# A minibinder against the tube protein Hcp

Hcp forms the tube of the bacterial type VI secretion system, and this one came from a gammaproteobacterium. Its binding site consisted mostly of β-strands, offering backbone hydrogen bonds beside a group of nonpolar side chains.

Target sequence: MSIFVKYGDIQGQAEDSGHKNWMKVESMEWGINRSVASDTAVRGGREVGSVTSSDIKIVRRADRATPKLVMEATLGDGTDVEIHVTQRGKGSGEETYLKYTLQNAIISGYFTAADQDQKPVEHIVISFTQFTVEFTPYDESGNPEAPEMVGFDLATNDKV

Starting 67-residue binder: GKSLREQLEEFLEKIKKNPGSFSISFKFTEKGIKIEVSGPDPPKEFPEEPAELRKKFLFELLKAVSQ

The two are predicted to dock like this:
């Protein structure tokens, strides 16, 4: 499984033919939560809290994208980000089965650590105002089926 | 006992029908997808499963929270 990130026009070093010059990342973390106000004294306990998406956290090794990522973290005012999660196909290729599209994304956290003689590790927190997730199922023969998609507008708290 | 699929489906039904706090997080790595869940009666174990099950769970979760 591989994870590729296209952050606006920032050029990484990925060599995968479907993701050339994307950033290849080692991990991605994302989640959903719902909180219900504990002091709500509603009839029958039916009060339902808001559902929120977390920021996306990625971990990667520094490469040629690093200077522009740092600039984006300090001076960025929003751009589009696309994240592909791939699986090994039936042949020898990689197939995208999960695709996140983030709108008005900013880097809200950038953290790095480096040891001597090794590429630095970068931890990047990405905040956004809208997202979509596209899921592509594959049949028994390894052929893609019609993708399914959902999206949210986090600024208006409405589905897209 | 219950399969991972059955546990996930039961949890999704609970969060659709009942108010309450929950959180679900996904960590994607070269080794697969790790899922962490809190809420009412969460699955006791979340072993790594074939990607098809984890993809379906993610999509069904998104549909559930979009309503």
């Amino acid at each position: 499984m591989s994870i590729f990130v296209k952050y606006g026009d920032i050029q990484g070093q990925a060599e995968d033919s479907g993701h050339k010059n994307w950033m290849k990342v080692e991990s991605m973390e994302w989640g959903i939560n719902r909180s219900v106000a504990s002091d709500t004294a509603v009839r029958g306990g039916r009060e339902v809290g808001s559902v929120t998406s977390s920021d996306i956290k990625i971990v990667r090794r520094a490469d040629r994208a690093t200077p522009k990522l740092v600039m984006e973290a300090t001076l960025g005012d929003g751009t589009d980000v696309e994240i592909h999660v791939t699986q090994r196909g039936k042949g020898s290729g990689e197939e995208t089965y999960l695709k996140y599209t983030l709108q008005n994304a900013i880097i809200s956290g950038y953290f790095t650590a480096a040891d001597q003689d090794q590429k630095p590790v970068e931890h990047i927190v990405i905040s956004f105002t809208q997202f979509t997730v596209e899921f592509t199922p594959y049949d028994e023969s390894g052929n893609p089926e019609a993708p399914e998609m959902v999206g949210f507008d986090l600024a208006t708290n409405d589905k897209v | 006992g219950k399969s991972l699929r059955e546990q996930l489906e039961e949890f999704l039904e609970k969060i659709k029908k009942n108010p309450g706090s929950f959180s679900i997080s996904f960590k994607f790595t070269e080794k697969g997808i790790k899922i962490e869940v809190s809420g009412p009666d969460p699955p006791k174990e979340f072993p790594e499963e074939p990607a098809e099950l984890r993809k379906k769970f993610l999509f069904e979760l998104l549909k559930a929270v979009s309503q």

Every structure and verdict on binding here came from computation, and none from experiment.

At the start, binder strand 1 paired with the target strand running from M28 to R34, while binder helix 2 lay against target W30, I32, F135 and their neighbours. Each variant was made from the best design so far, and all changes were to binder residues.

## Strand 1 and helix 2

The first variant, F26→I, K55→I and F59→I, was inferior by the score. On strand 1, F26 had rested on target W30. On helix 2, K55 had hydrogen-bonded to target Q87, and both K55 and F59 had touched target F135. The variant could not be placed reliably, so its contacts were unknown.

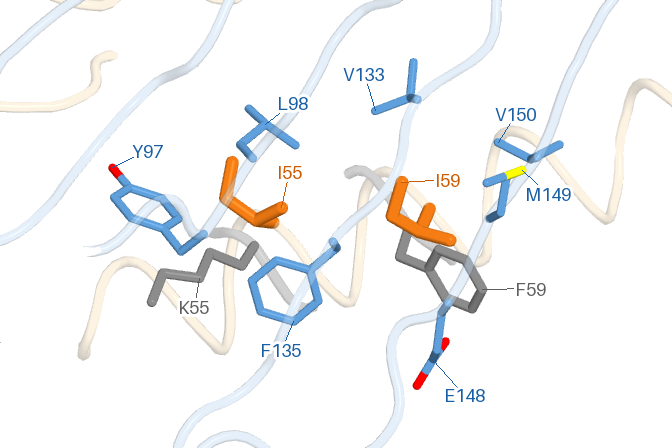
F59→I and K55→I near target Y97, F135 and E148, with old side chains gray, new ones orange and target residues blue. These views use one predicted model apiece and draw its polar contacts as dashes; only those that persist from model to model count as bonds in the text.

Combining F26→Y, F28→A and K55→R was expected to reduce affinity greatly. Binder F28 had nestled among target M28, V85 and L98. Alanine probably left that nonpolar pocket unfilled, but no dependable structure emerged to separate the three changes.

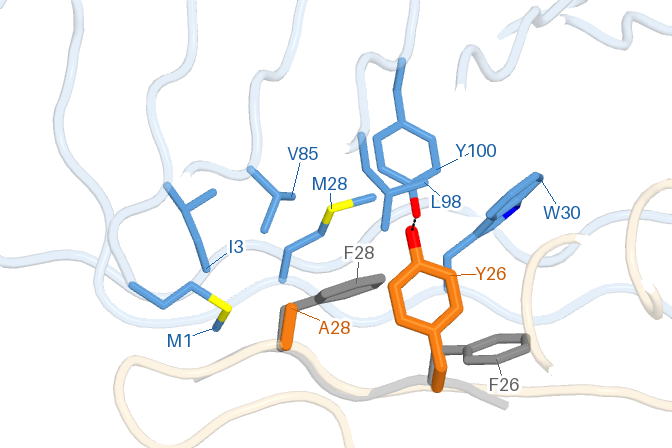
F28→A and F26→Y beside target M28, W30, V85 and L98.

With G20→E, F28→V and E30→L, the design was far inferior by the score. The backbone of binder G20 had hydrogen-bonded to target R34, and E30 had only grazed target M1 and E26. The new arrangement was uncertain, though losing a flexible glycine or shrinking residue 28 could each have hurt.

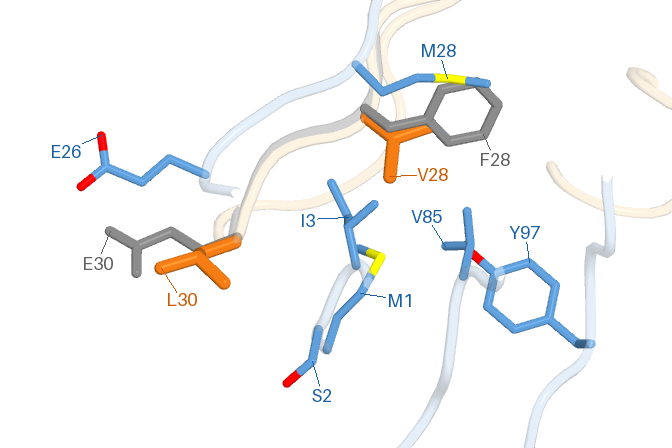
F28→V and E30→L near target M1, E26, M28 and V85.

The variant R54→L, K55→I and F59→I was superior by the score and became the best design so far. Binder I55 gave up the bond to target Q87 and lay against target Y97, L98 and F135, a nonpolar surface suited to isoleucine. I59 kept target F135 and traded target E148 and M149 for V133. Residue 54 made no lasting target contact before or after. Both isoleucines had also appeared in the first variant, so their value apparently depended on the accompanying change.

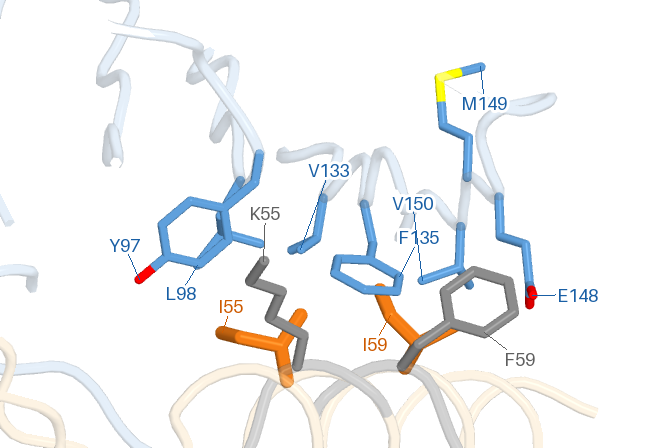
F59→I and K55→I beside target Y97, L98, V133 and F135.

## Along the paired strands

F22→Y with F26→R was expected to reduce affinity sharply. Binder F22 had lain against target I32 and R34, and F26 against target W30. No trustworthy complex resulted, but putting a charge into this nonpolar region was a plausible cost.

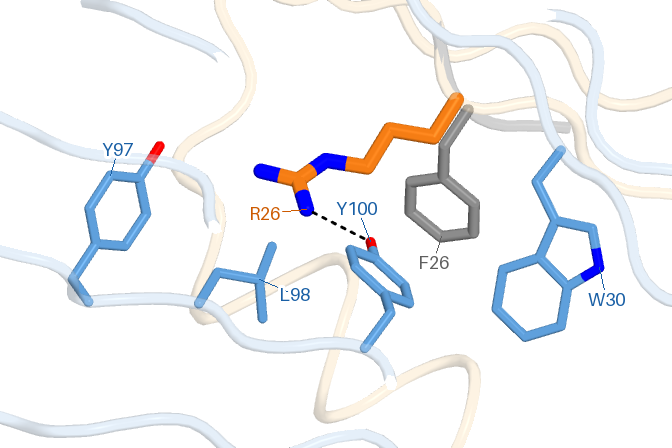
F26→R near target W30, Y97, L98 and Y100.

Pairing F26→I with P50→M was expected to enhance affinity greatly, and both were carried forward. Binder I26 kept the backbone bond to target W30 but lost the ring's packing. Nearby, binder S25 gained a hydrogen bond to target E29, and binder F22 and T29 reached target N33 and S27, respectively. Residue 50 had no stable target contact in either form. The smaller residue 26 may have let the strands settle together, or removing proline may have steadied helix 2, but neither change was tested alone.

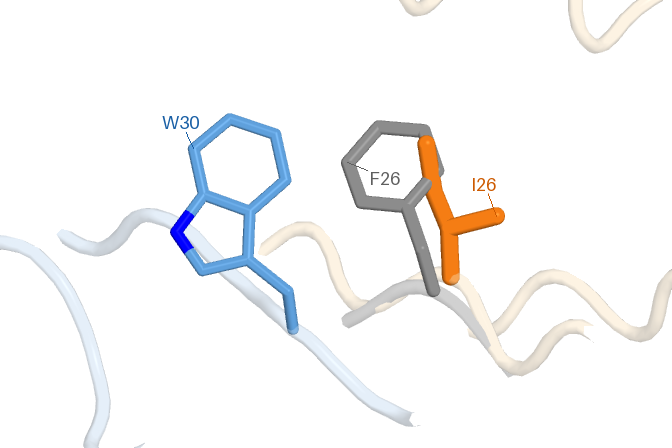
F26→I beside target W30.

K27→Y, F28→Y and E30→K together were far inferior by the score. Binder Y27 still touched target E29, and Y28 added a hydrogen bond to target Y100. K30 removed a like-charge pairing with target E26 but lost the backbone bond to it, and binder S25 lost its bond to target E29. Frayed strand pairing may have outweighed the better charge match.

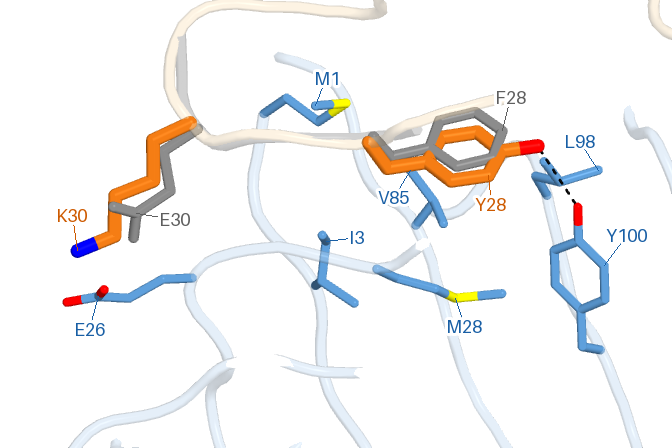
F28→Y and E30→K near target E26, M28 and Y100.

The set S23→H, F28→I and T29→V was expected to reduce affinity. Binder positions 23 and 29 kept much the same contacts. I28 reached target I3 but no longer packed against target M28 or L98, and the bond from binder S25 to target E29 disappeared. Isoleucine seemed a poorer fit for the pocket than a flat ring.

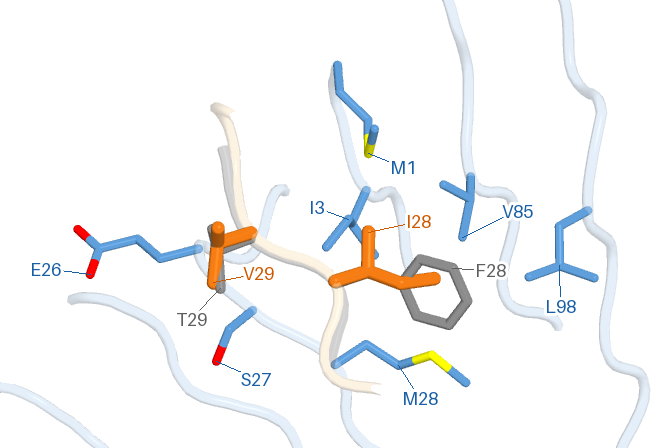
F28→I and T29→V beside target I3, S27, M28 and L98.

## Around the edges of the interface

E9→K, F46→I and A64→E gave a variant superior by the score, which became the best design so far. None of these positions touched the target steadily before or after, so the contacts did not explain the gain.

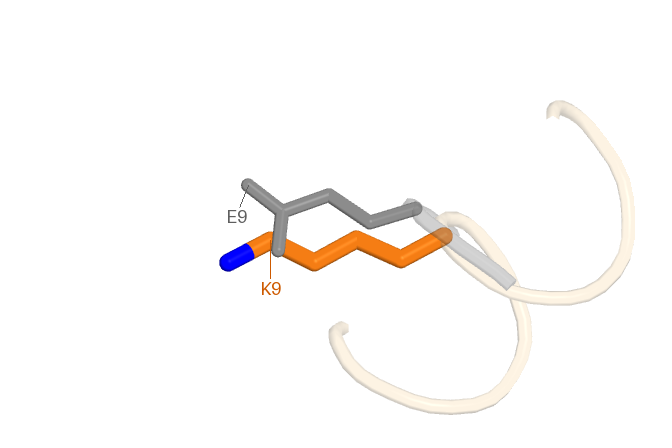
E9→K, with no target residue close enough to be drawn.

N18→S with F22→L was far inferior by the score. Both positions kept their backbone bonds to target R34, but L22 lost the ring's packing across target I32, N33 and R34. Binder S21 also lost its bond to target V36, although S23 gained one to target N33. Leucine probably covered this stretch less well, though its effect was not isolated.

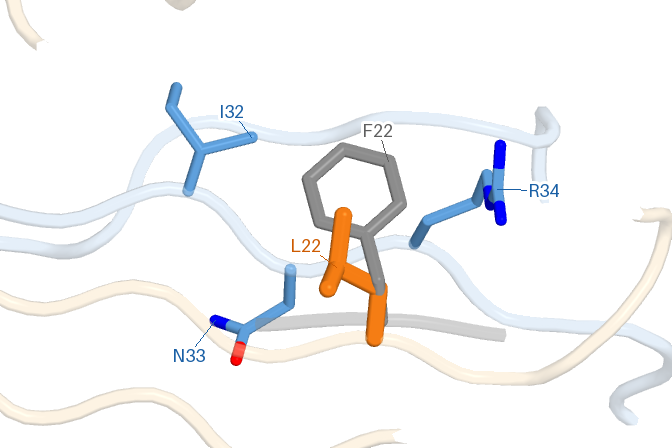
F22→L beside target I32, N33 and R34.

## The pocket at target V85 and the surface under helix 2

On its own, F28→S was expected to reduce affinity greatly. Serine kept the backbone bond to target M28 and touched target V85, but lost packing against target M1, M28 and L98. Since the backbone bond survived, the cost most likely came from leaving a small polar group in a nonpolar pocket.

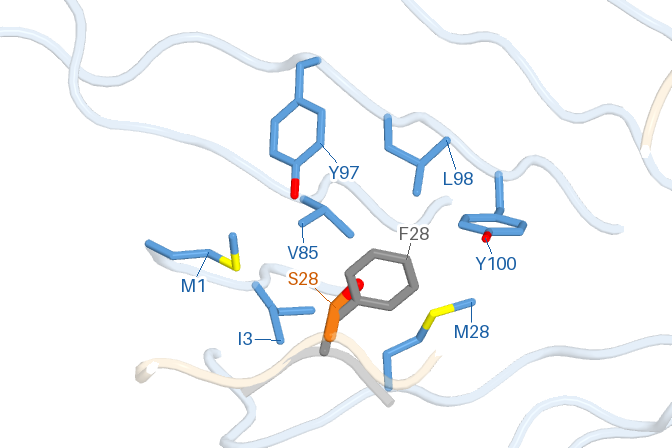
F28→S among target M1, M28, V85 and L98.

The variant G20→Y, I59→A and S66→H was inferior by the score. Binder Y20 preserved the backbone bond to target R34. I59 had spanned target V133, E148, M149 and V150, whereas A59 reached only V150, and residue 66 now merely brushed target F152. Thinner packing under the helix may have outweighed a new salt bridge from binder K56 to target E148.

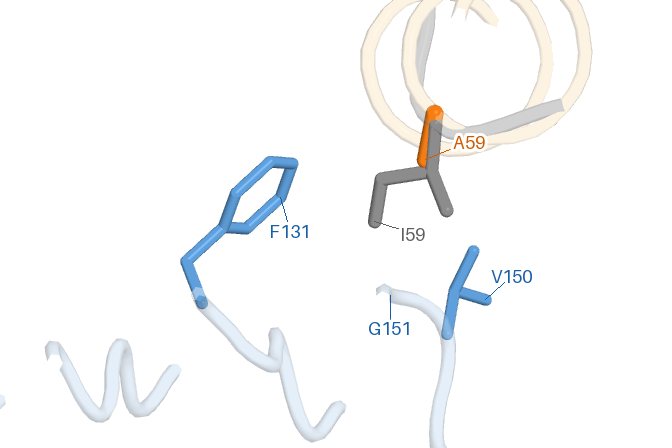
I59→A near target F131, V150 and G151, with the old binder laid onto the new pose.

F28→Y alone was expected to reduce affinity. Tyrosine hydrogen-bonded to target Y100 and touched target I3 instead of M1. Meanwhile, binder T29 lost contact with target S27, and I59 with target E148 and M149. Accommodating the hydroxyl may have shifted the binder, costing more than the new bond repaid.

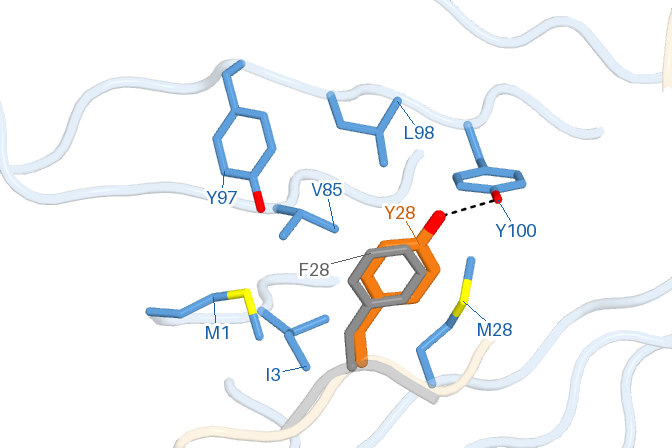
F28→Y among target I3, M28, V85, L98 and Y100.

## Helix 2 charges and the middle of strand 1

E60→A left the design essentially level by the score and was not kept. Binder E60 had sat near the similarly charged target E148, while alanine made no lasting contact. Any repulsion there was apparently minor.

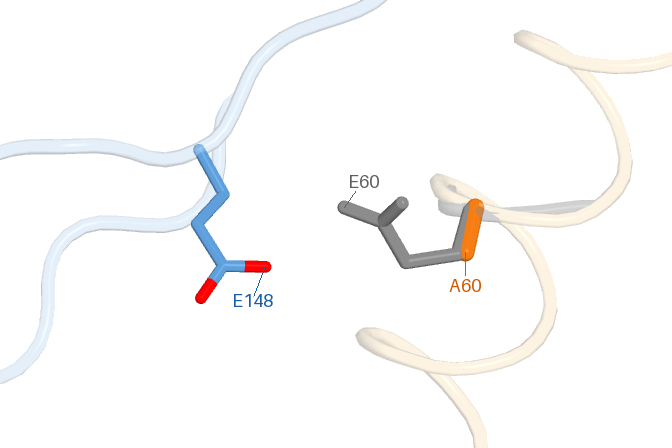
E60→A near target E148.

Together, I24→F, I26→A and S38→D were expected to reduce affinity substantially. Binder positions 24 and 26 kept their backbone bonds, F24 gained packing against target W30, and residue 38 stayed clear of the target. However, binder F22 lost contact with target N33, and binder S25 and E30 lost their bonds to target E29 and E26. Redistributing side-chain bulk may have disturbed the whole strand.

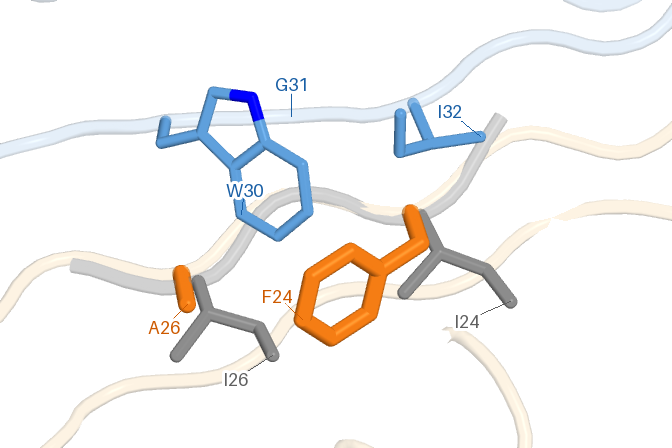
I24→F and I26→A beside target W30, G31 and I32.

The single change E52→A was inferior by the score. Alanine still touched target F135, but binder I59 lost target E148 and M149, and L62 lost target V150. This suggested that glutamate helped position the helix, though the contacts did not show how.

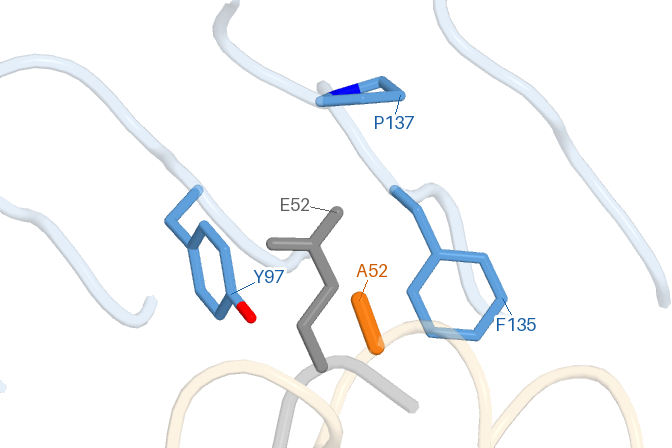
E52→A near target Y97, F135 and P137.

K63→Y was expected to enhance affinity and was kept. Lysine had touched target V150, whereas tyrosine lay against target F152 and K159. An aromatic ring can pack against both another ring and a lysine's hydrocarbon chain, which plausibly explained the gain. Contacts shifted elsewhere too, with binder K27 replacing T29 against target S27 and I55 leaving target L98.

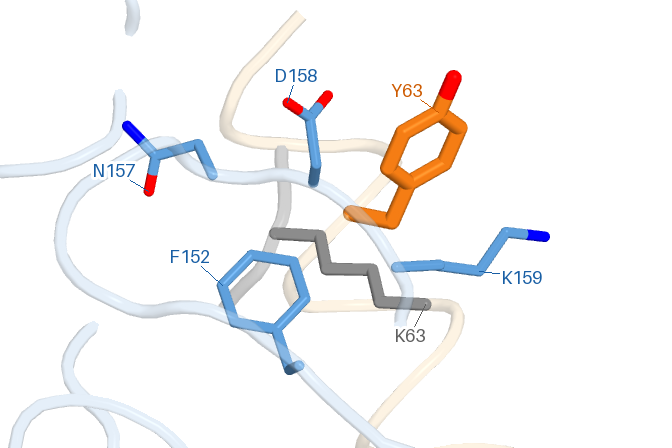
K63→Y near target F152, N157 and K159, with the old binder laid onto the new pose.

## The whole interface

The K63→Y variant was the best overall, far superior to the start by the score. It also carried E9→K, F26→I, F46→I, P50→M, R54→L, K55→I, F59→I and A64→E.

Final sequence: GKSLREQLKEFLEKIKKNPGSFSISIKFTEKGIKIEVSGPDPPKEIPEEMAELLIKFLIELLYEVSQ

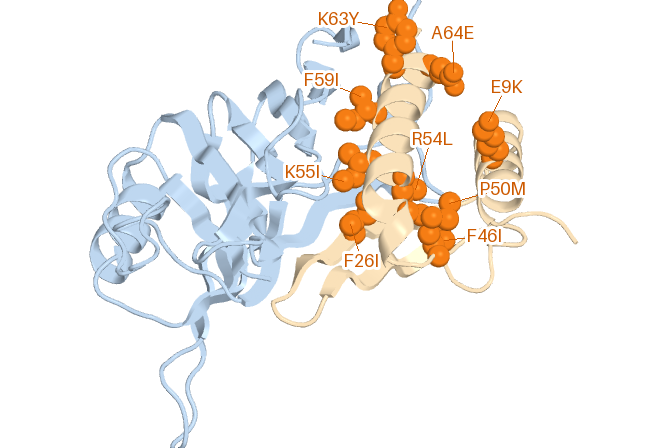
The final complex, with the target pale blue, the binder pale orange and side chains that differ from the start as orange spheres.

The predictions favored a binder strand paired by its backbone along target E26 to R34, with phenylalanine near each end. Binder F28 had the clearest support, since both serine and tyrosine were inferior as single changes in the pocket formed by target M28, V85 and L98. Binder F22 covered target I32 to R34, though it was only changed alongside other residues. The favored strand also held I24 and I26, with hydrogen bonds from binder S25 to target E29 and from the backbone of binder E30 to target E26.

On helix 2, the predictions favored aliphatic side chains at binder 55, 58, 59, 62 and 65 over the target's nonpolar surface, along with glutamate at 52 and tyrosine at 63. They disfavored variants that shrank residue 22, 28 or 59, put alanine or arginine at 26, or loosened the strand pairing, even when a new hydrogen bond or salt bridge appeared.